# Mutating a helical minibinder against an N-acetyltransferase

A tryptophan in the target's N-terminal loop marks one end of this binding site, which continues along a helix and onto neighbouring strands. The target is an N-acetyltransferase from an Acidobacteriota bacterium, and the binder is an 83-residue, three-helix minibinder. Every structure and binding outcome here is a computational prediction rather than a measurement.

Target sequence: MAIVPWTAGQKAAFLSQQLAAQSADYRRNHASAAFSIVEVDGEAVGRLVVDRRPDEVLLVDVSLLPEHRGRGVGGALLSELVEEARRGGKPLRIHVERFNRALTLYARLGFRLLSDGGVYYLLEWREVPSPASLPVPAPLAFPVPAGVP

Starting binder: SAEAERMRVFKEVGEKALDVLEANAEEILSAKSPEERERLKEEVYREMVRIGDKVLGLEYRHYAFPMHVFLRKFMDNYLAAVQ

Predicted structure:
Amino acid sequence: MAIVPWTAGQKAAFLSQQLAAQSADYRRNHASAAFSIVEVDGEAVGRLVVDRRPDEVLLVDVSLLPEHRGRGVGGALLSELVEEARRGGKPLRIHVERFNRALTLYARLGFRLLSDGGVYYLLEWREVPSPASLPVPAPLAFPVPAGVP
Amino acid sequence: SAEAERMRVFKEVGEKALDVLEANAEEILSAKSPEERERLKEEVYREMVRIGDKVLGLEYRHYAFPMHVFLRKFMDNYLAAVQ
């Protein structure tokens, strides 16, 4: 039997339920995270979410509007966070998808691989790198589905 | 607020992801084998990620781990609900 399309009301209810679940999960994991608007010359160009914990600075999310990408704003933000972590005597940590081209930027900034979680790497910048940490891997191409040329 | 902004972004992504899932769910659920079903799910997931990237600028938000988790759960929950 063909799947019957949902009504607009059913779609709204499903979406509302999923958003509530996401919000609950986010609050459990990132309750103390600070949300900031990134500005260049007074113009909002992106957003930044950082969870500053007693033992680490965790970069939860960063985004820039398309017209501001590739202009060094991301690198400048990361350098500022690295300096904050250095001054605080803490590591700066991030989860990055293994296909993300930004892995080269993290490598240039001195991040190292702390753990390989499969889809995501956990990367860490630390003033004196952990002896167990590894070089940041090169970005992978998006995987080809199994059994497909 | 920070929560309001995050929820607004996730809502916009979720609305677009729902359109993608609605367009593809019948093909996924009618797959001839578990392997084909998983392949189709992965293709649809990648489309949802591309849309999320467009909304969030994912090249700088690849550390937006919560969005990846959300879309995986979103897809699985939708497919279960329409099955």
């Amino acid at each position: 039997m063909a799947i019957v399309p949902w009504t607009a009301g059913q779609k709204a209810a499903f979406l509302s339920q999923q958003l509530a679940a996401q919000s609950a999960d986010y609050r459990r994991n990132h309750a103390s995270a600070a949300f900031s608007i990134v500005e260049v010359d007074g113009e909002a160009v992106g957003r930044l979410v950082v969870d500053r914990r007693p033992d680490e600075v965790l970069l939860v999310d960063v985004s820039l509007l398309p017209e501001h990408r590739g202009r060094g704003v991301g690198g400048a933000l990361l350098s500022e966070l690295v300096e904050e972590a250095r001054r605080g005597g803490k590591p700066l940590r991030i989860h990055v998808e293994r296909f993300n081209r930004a892995l080269t930027l993290y490598a240039r900034l001195g991040f190292r691989l702390l753990s390989d979680g499969g889809v995501y790497y956990l990367l860490e910048w630390r003033e004196v790198p952990s002896p167990a940490s590894l070089p940041v891997p090169a970005p992978l191409a998006f995987p080809v589905p199994a059994g497909v040329p | 607020s920070a929560e309001a902004e995050r929820m607004r972004v996730f809502k916009e992504v979720g609305e677009k992801a729902l359109d993608v899932l609605e367009a593809n769910a019948e093909e996924i659920l009618s797959a001839k084998s578990p392997e084909e079903r998983e392949r189709l799910k992965e293709e649809v997931y990648r489309e949802m990620v591309r849309i999320g990237d467009k909304v969030l600028g994912l090249e700088y938000r690849h550390y937006a781990f919560p969005m990846h988790v959300f879309l995986r759960k979103f897809m699985d929950n939708y497919l279960a609900a329409v099955q």

Binder helices 1 and 3 supply most of the starting interface, reaching from target Trp6 to target Tyr120. Each candidate adds binder mutations to the incumbent, the best design so far, and is compared with it.

## A2D, H62F and F65Y

Binder Ala2 in helix 1 and His62 in the loop before helix 3 have no steady partners, while Phe65 in helix 3 rests on target His95 and Tyr120. Predicted affinity increases, and this candidate becomes the incumbent. Asp2 stays free and Tyr65 keeps the same neighbours, but Phe62 now meets target Phe35 and Arg47. That added packing may explain the gain, though no mutation is tested alone.

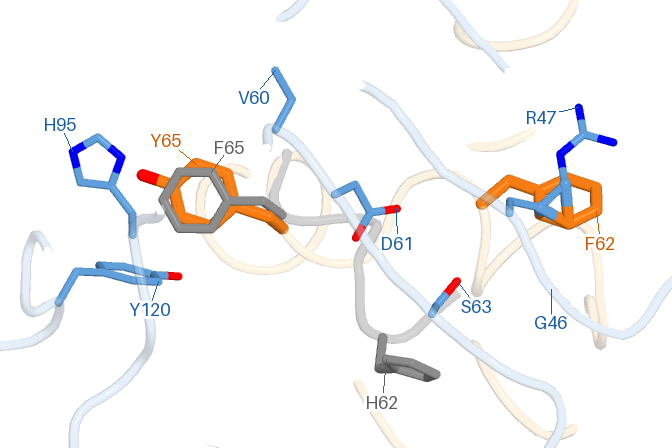
H62F and F65Y, with the old binder laid onto the new pose, old side chains gray, new ones orange, and target residues including Arg47, His95 and Tyr120 blue. Dashes in these pictures mark polar contacts in a single prediction; the text follows the consensus of the predictions, so the two can differ.

## F10L and P66G

Binder Phe10 in helix 1 lies against target Gln22, and binder Pro66 in helix 3 against target Tyr26. Predicted binding is weaker. Leu10 still reaches Gln22, but Gly66 loses Tyr26 and only grazes Gln22. Removing the proline ring probably costs both packing and backbone rigidity.

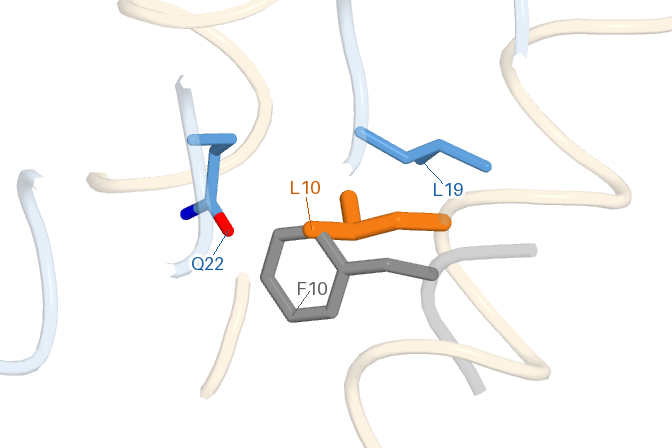
F10L beside target Leu19 and Gln22.

## F10L, H68R and K73N

Binder Phe10 contacts target Gln22; in helix 3, His68 leans on target Tyr120 and Lys73 forms a salt bridge with target Asp25. These mutations are expected to reduce affinity. Leu10 holds its contact, but Arg68 merely brushes target Glu97, and Asn73 target Gln18. Binder Leu18 also leaves target Phe14. Lost packing and lost charge pairing are both plausible causes.

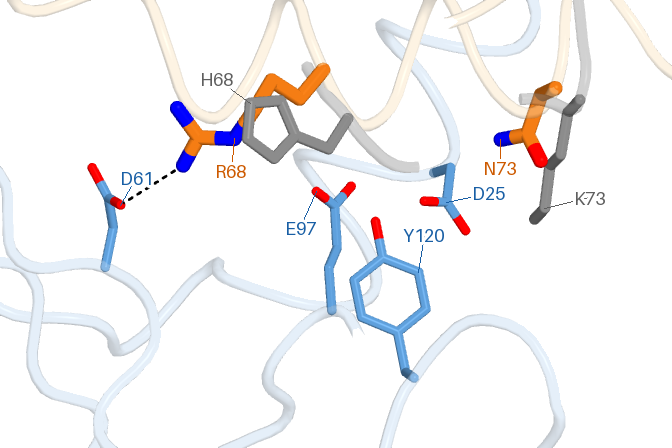
H68R and K73N with target Asp25, Asp61, Glu97 and Tyr120.

## F10D and A25L

In binder helix 1, Phe10 covers target Gln22 and Ala25 just reaches target Ile3. Predicted affinity decreases. Leu25 now packs against Ile3, and binder Pro66 gains a backbone hydrogen bond to Gln22, but Asp10 hardly engages. Binder Met7 loses target Leu19 and Ser23, and binder Val82 loses Ile3. A short carboxylate is probably a poor replacement for a broad nonpolar ring here.

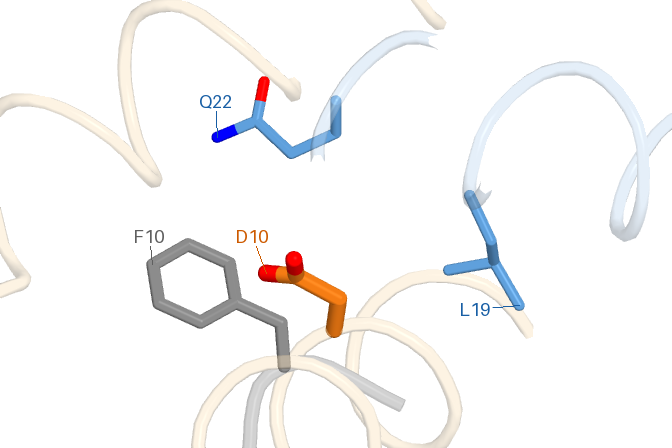
F10D near target Leu19 and Gln22.

## L29F, L58M and F62W

Binder Leu29 in helix 1 touches target Ile3; in the loop, Leu58 has no steady partner and Phe62 meets target Phe35 and Arg47. The candidate is expected to be a weaker binder. Yet Phe29 adds target Met1, Met58 grazes Arg47, and Trp62 contacts target Phe35, Val49 and Asp61. Hydrogen bonds to target His95 and Tyr120 also appear, so the contacts do not explain the loss.

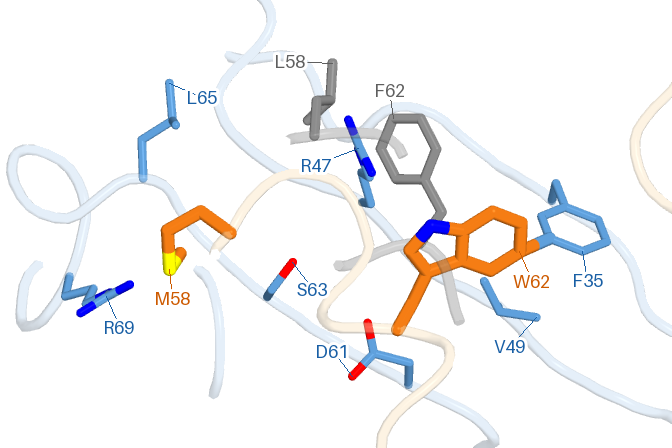
F62W and L58M among target residues including Phe35, Arg47, Val49 and Asp61.

## Y63K and P66K

Tyr63 in the binder loop skims target Asp61, and binder Pro66 sits against target Tyr26. Predicted binding is reduced. Lys63 meets target Ser63, and Lys66 forms a salt bridge with target Asp25. Meanwhile, binder Tyr65 leaves target His95 and Tyr120 for Gln22, Asp25 and Tyr26. The new charge pair apparently cannot make up for the displaced packing.

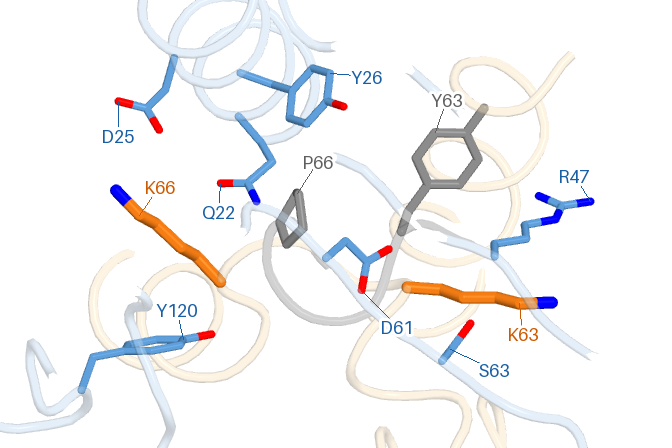
P66K and Y63K with target residues including Asp25, Tyr26, Asp61 and Ser63.

## E22N, R46K and Y65F

Binder Glu22 in helix 1 forms a salt bridge with target Lys11, Arg46 in helix 2 grazes target Phe142, and Tyr65 rests on target His95 and Tyr120. Predicted affinity decreases. Asn22 scarcely reaches Lys11 and Lys46 has no steady contact, while Phe65 keeps its packing and binder His68 gains a hydrogen bond to target Glu97. The missing salt bridge is the likeliest cost.

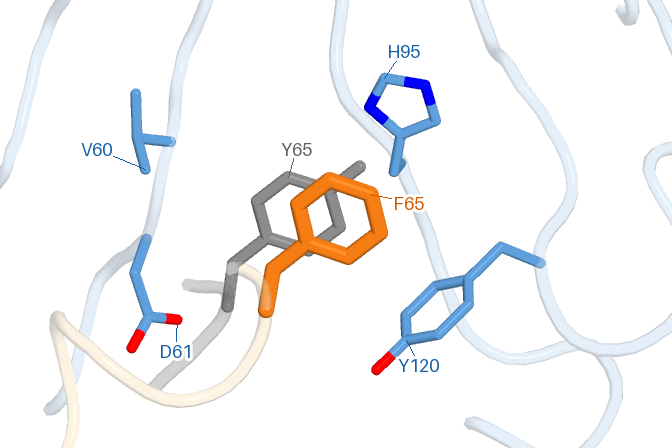
Y65F beside target Val60, Asp61, His95 and Tyr120.

## Y65I and N77S

Along binder helix 3, Tyr65 contacts target His95 and Tyr120, while Asn77 lies against target Phe14 and Gln18, hydrogen bonding to the latter. The pair gives weaker predicted binding. Ile65 keeps its neighbours and adds target Val96, and binder His68 gains a hydrogen bond to target Glu97. Ser77 retains only Phe14, suggesting that serine is too short to reach Gln18.

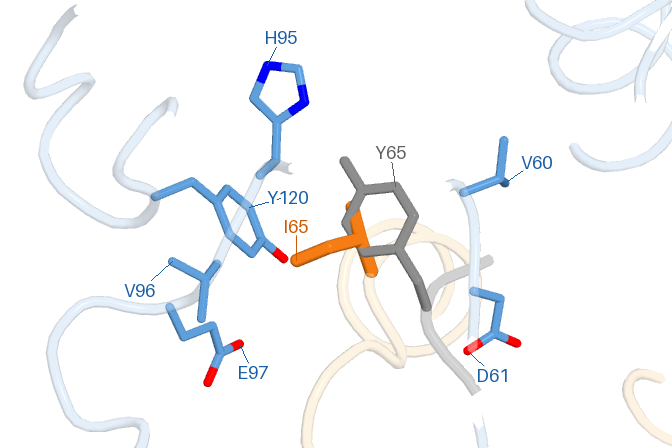
Y65I with target residues including His95, Val96 and Tyr120.

## Y60L and H68S

Tyr60 in the binder loop has no steady contact, and binder His68 leans on target Tyr120. Predicted binding is improved, and both mutations join A2D, H62F and F65Y in the incumbent. Leu60 packs against target Ser63, while Ser68 stays against Tyr120 and hydrogen bonds to it and to target Glu97. A small hydroxyl seems to suit this polar spot.

The loop may contribute too. In this incumbent, binder Phe62 occupies a different, largely nonpolar pocket formed by target Val62, Gly74, Leu78, Ala102 and Leu105, with a backbone hydrogen bond to target Asn100.

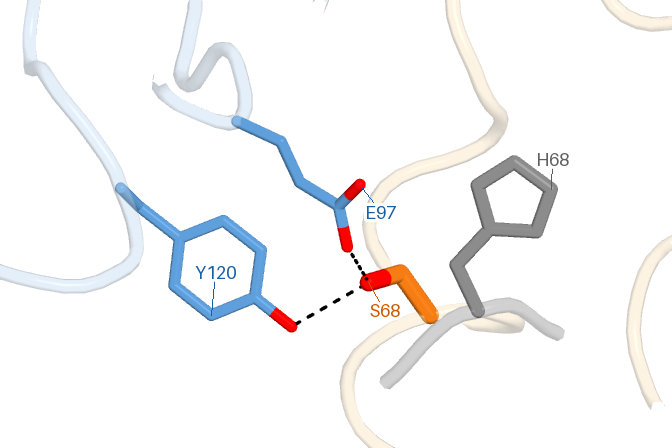
H68S beside target Glu97 and Tyr120.

## L58R, R61S and F70P

In the binder loop, Leu58 now touches target Leu65 and Arg61 grazes target Asn100; Phe70 in helix 3 covers target Gln18, Leu19 and Gln22. Predicted affinity decreases sharply. Arg58 hydrogen bonds to target Ser63 but approaches the like-charged target Arg47, Ser61 makes a backbone hydrogen bond to Asn100, and Pro70 keeps only Gln22. Binder Glu3 loses its hydrogen bond to target Ser23, and binder Arg72 its salt bridge to target Glu97. Proline within a helix, lost packing and repulsion could all contribute.

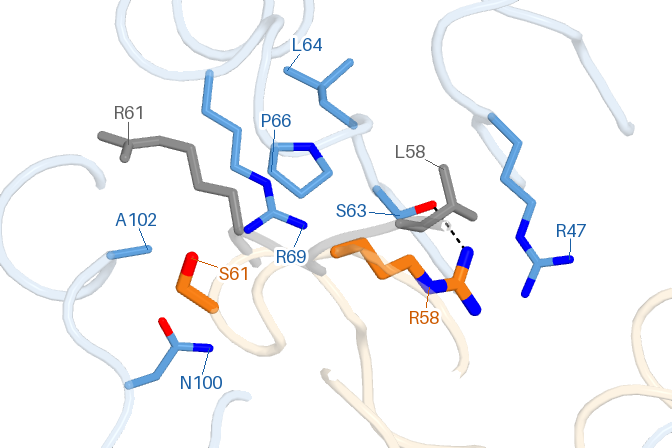
L58R and R61S near target residues including Arg47, Ser63 and Asn100.

## E42Q and E59G

Binder Glu42 in helix 2 lies against target Phe142, and Glu59 in the binder loop against target Arg69. This pair is expected to reduce affinity. Neither replacement holds a steady contact, and binder Ser68 loses its hydrogen bond to target Glu97. Glycine may also loosen the loop.

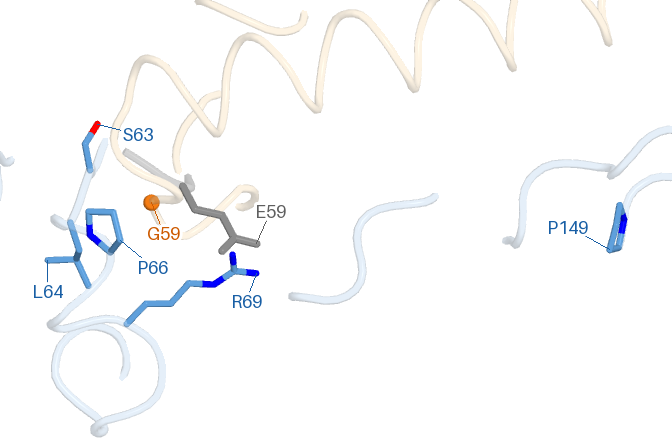
E59G with target residues including Ser63, Pro66 and Arg69.

## F62Y and F74V

Binder Phe62 fills its nonpolar pocket, while Phe74 in helix 3 spans target Phe14, Leu15 and Gln18. Predicted binding is essentially unchanged, so the incumbent stays. Tyr62 keeps target Ala102, Leu105 and the backbone bond to Asn100, and Val74 keeps only Gln18. A new salt bridge from binder Asp19 to target Lys11 may offset the thinner packing.

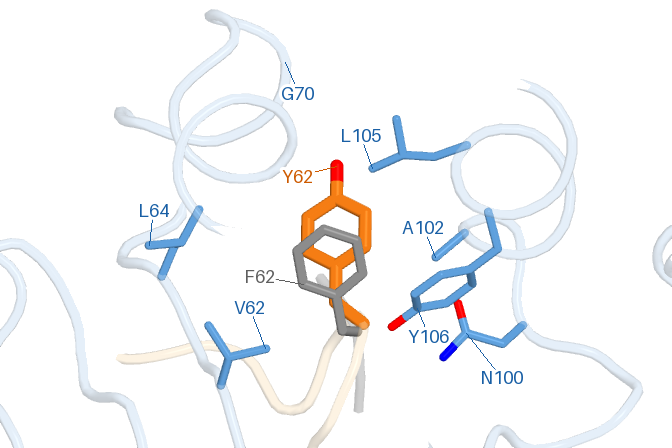
F62Y among target residues including Val62, Asn100, Ala102 and Leu105.

## E22V and E42K

Binder Glu22 pairs with target Lys11, and binder Glu42 contacts target Phe142. The result is expected to be a much weaker binder. Val22 only brushes Lys11, and Lys42 finds no steady partner. As with E22N, a neutral side chain cannot keep the salt bridge, though the charge reversal at position 42 may share the blame.

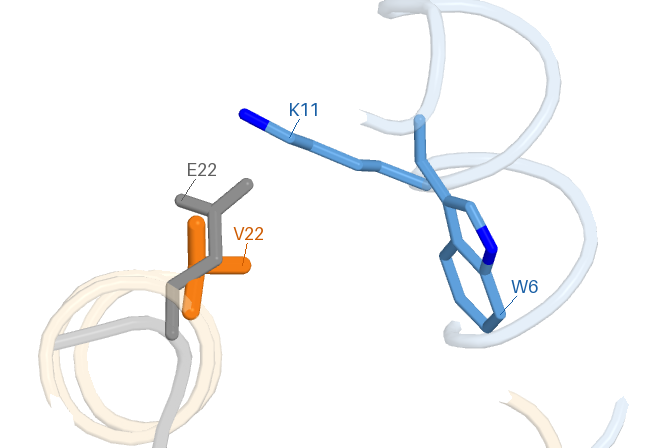
E22V beside target Trp6 and Lys11.

## A64Y and A81L

Ala64 in the binder loop skims target Asp61, and Ala81 near the end of binder helix 3 touches target Trp6. Predicted affinity is about the same, and neither mutation is kept. Tyr64 packs against Asp61 and Leu81 adds target Phe14, but binder Phe62 loses target Ala102. Extra bulk seems tolerated without a net benefit.

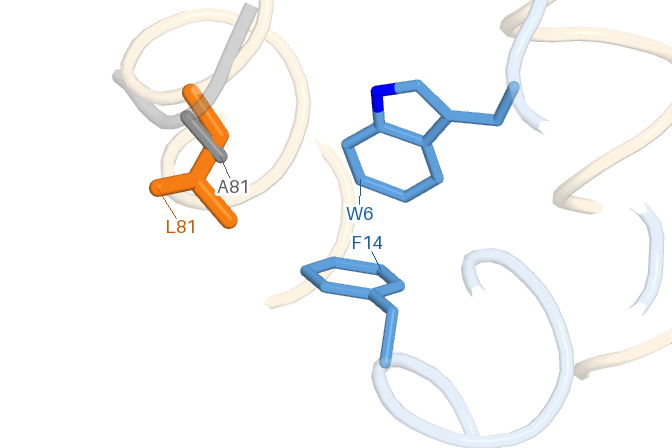
A81L beside target Trp6 and Phe14.

## F62Q and S68W

Binder Phe62 sits in its pocket, and binder Ser68 hydrogen bonds to target Glu97 and Tyr120. Predicted binding is greatly reduced, and the pose shifts. Gln62 leaves the pocket for target Phe35, while Trp68 presses on target Val96, Glu97 and Tyr120 without those hydrogen bonds. Glu97 also loses binder Tyr45 and gains a like-charged neighbour, binder Asp53. A polar amide probably suits the pocket poorly, and the large indole may force the binder to move.

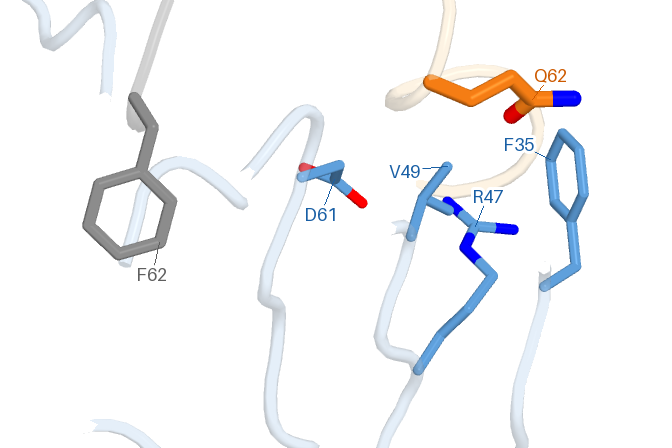
F62Q, with the old binder laid onto the new pose, near target Phe35, Arg47, Val49 and Asp61.

## A25L, E59N and F70E

Binder Ala25 grazes target Ile3, binder Glu59 touches target Arg69, and binder Phe70 covers target Gln18, Leu19 and Gln22. Predicted binding is far weaker, again with a shifted pose. Leu25 packs against Ile3, but Asn59 disengages, and Glu70 keeps only Gln22 while approaching target Asp25. Hydrogen bonds to target Ser23 and Glu97 are also lost. Trading a packed ring for an acid near another acid is the likely main cost.

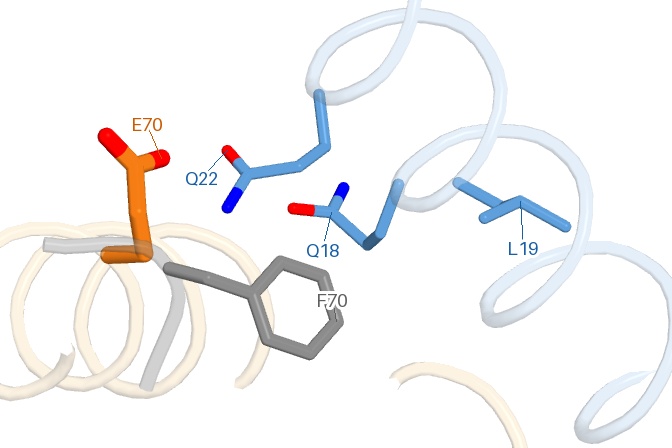
F70E beside target Gln18, Leu19 and Gln22.

## E43V and R72I

Binder Glu43 in helix 2 just reaches target Phe142, while Arg72 in helix 3 forms a salt bridge with target Glu97 and lies against target Val119. Predicted affinity decreases markedly. Val43 meets target Pro145, Ile72 contacts target Val119 and Tyr120, and binder Tyr45 also reaches Val119. The added nonpolar contact apparently cannot replace the charge pairing with Glu97.

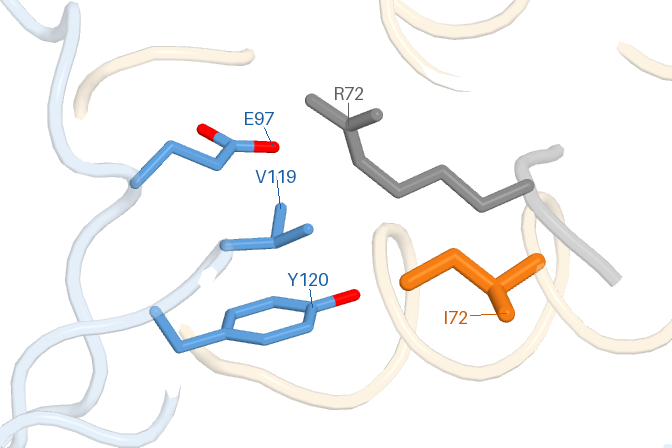
R72I with target Glu97, Val119 and Tyr120.

## A25S, E42Q and F62W

Binder Ala25 skims target Ile3, binder Glu42 touches target Phe142, and binder Phe62 occupies the pocket. The combination is expected to reduce affinity. Ser25 still only skims Ile3, Gln42 loses Phe142, and Trp62 remains in the pocket but gives up target Leu78 and Ala102. The larger ring may fit less well, although E42Q could also account for the decline.

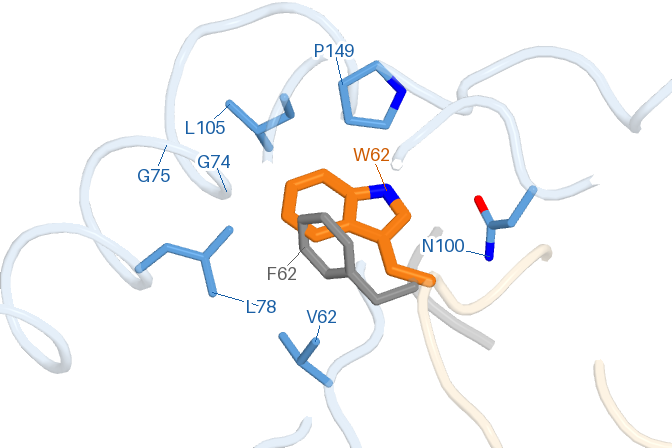
F62W among target residues including Val62, Gly74, Leu78 and Leu105.

## The resulting design: A2D, Y60L, H62F, F65Y and H68S

The best design overall is the incumbent formed by adding Y60L and H68S to A2D, H62F and F65Y. Its predicted binding is far stronger than that of the starting design, and its interface is modelled with confidence.

Final binder: SDEAERMRVFKEVGEKALDVLEANAEEILSAKSPEERERLKEEVYREMVRIGDKVLGLELRFYAYPMSVFLRKFMDNYLAAVQ

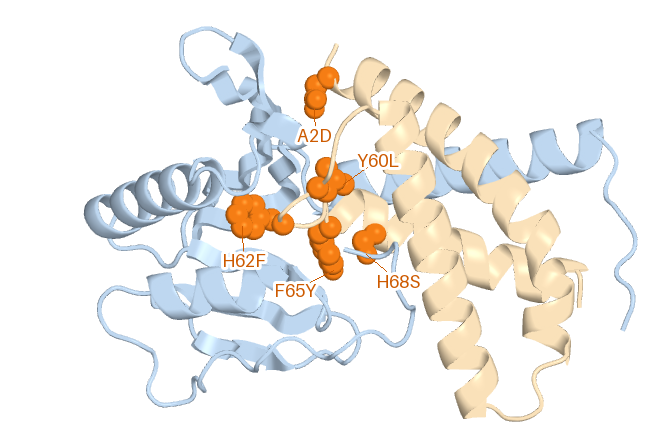
The whole final complex, with the target pale blue, the binder pale orange and side chains that differ from the start as orange spheres.

## What this target wants from a binder

The predictions favor nonpolar packing bordered by well-placed polar partners, although every candidate combines mutations, so individual roles remain inferences. Along the target helix, they favor binder Phe10 against target Gln22, binder Phe70 over target Gln18, Leu19 and Gln22, and binder Pro66 against target Tyr26. An acid at binder position 22 pairs with target Lys11, and an amide at binder position 77 hydrogen bonds to Gln18.

Around the target strands, they favor a small hydroxyl at binder position 68 and arginine at 72, both engaging target Glu97, with a ring at 65 against target His95 and Tyr120. In the binder loop, they favor leucine at 60 and phenylalanine at 62 for the nonpolar pocket, where tyrosine also appears tolerated. Binder Glu42 and Glu59 seem worth keeping against target Phe142 and Arg69.

The predictions disfavor candidates that put proline or an acid at binder position 70, glutamine or tryptophan at 62, or a bulky residue at 68, and those that remove the charges at 22 or 72. Binder positions 64, 74 and 81 appear more forgiving, but added contact alone does not reliably raise predicted affinity.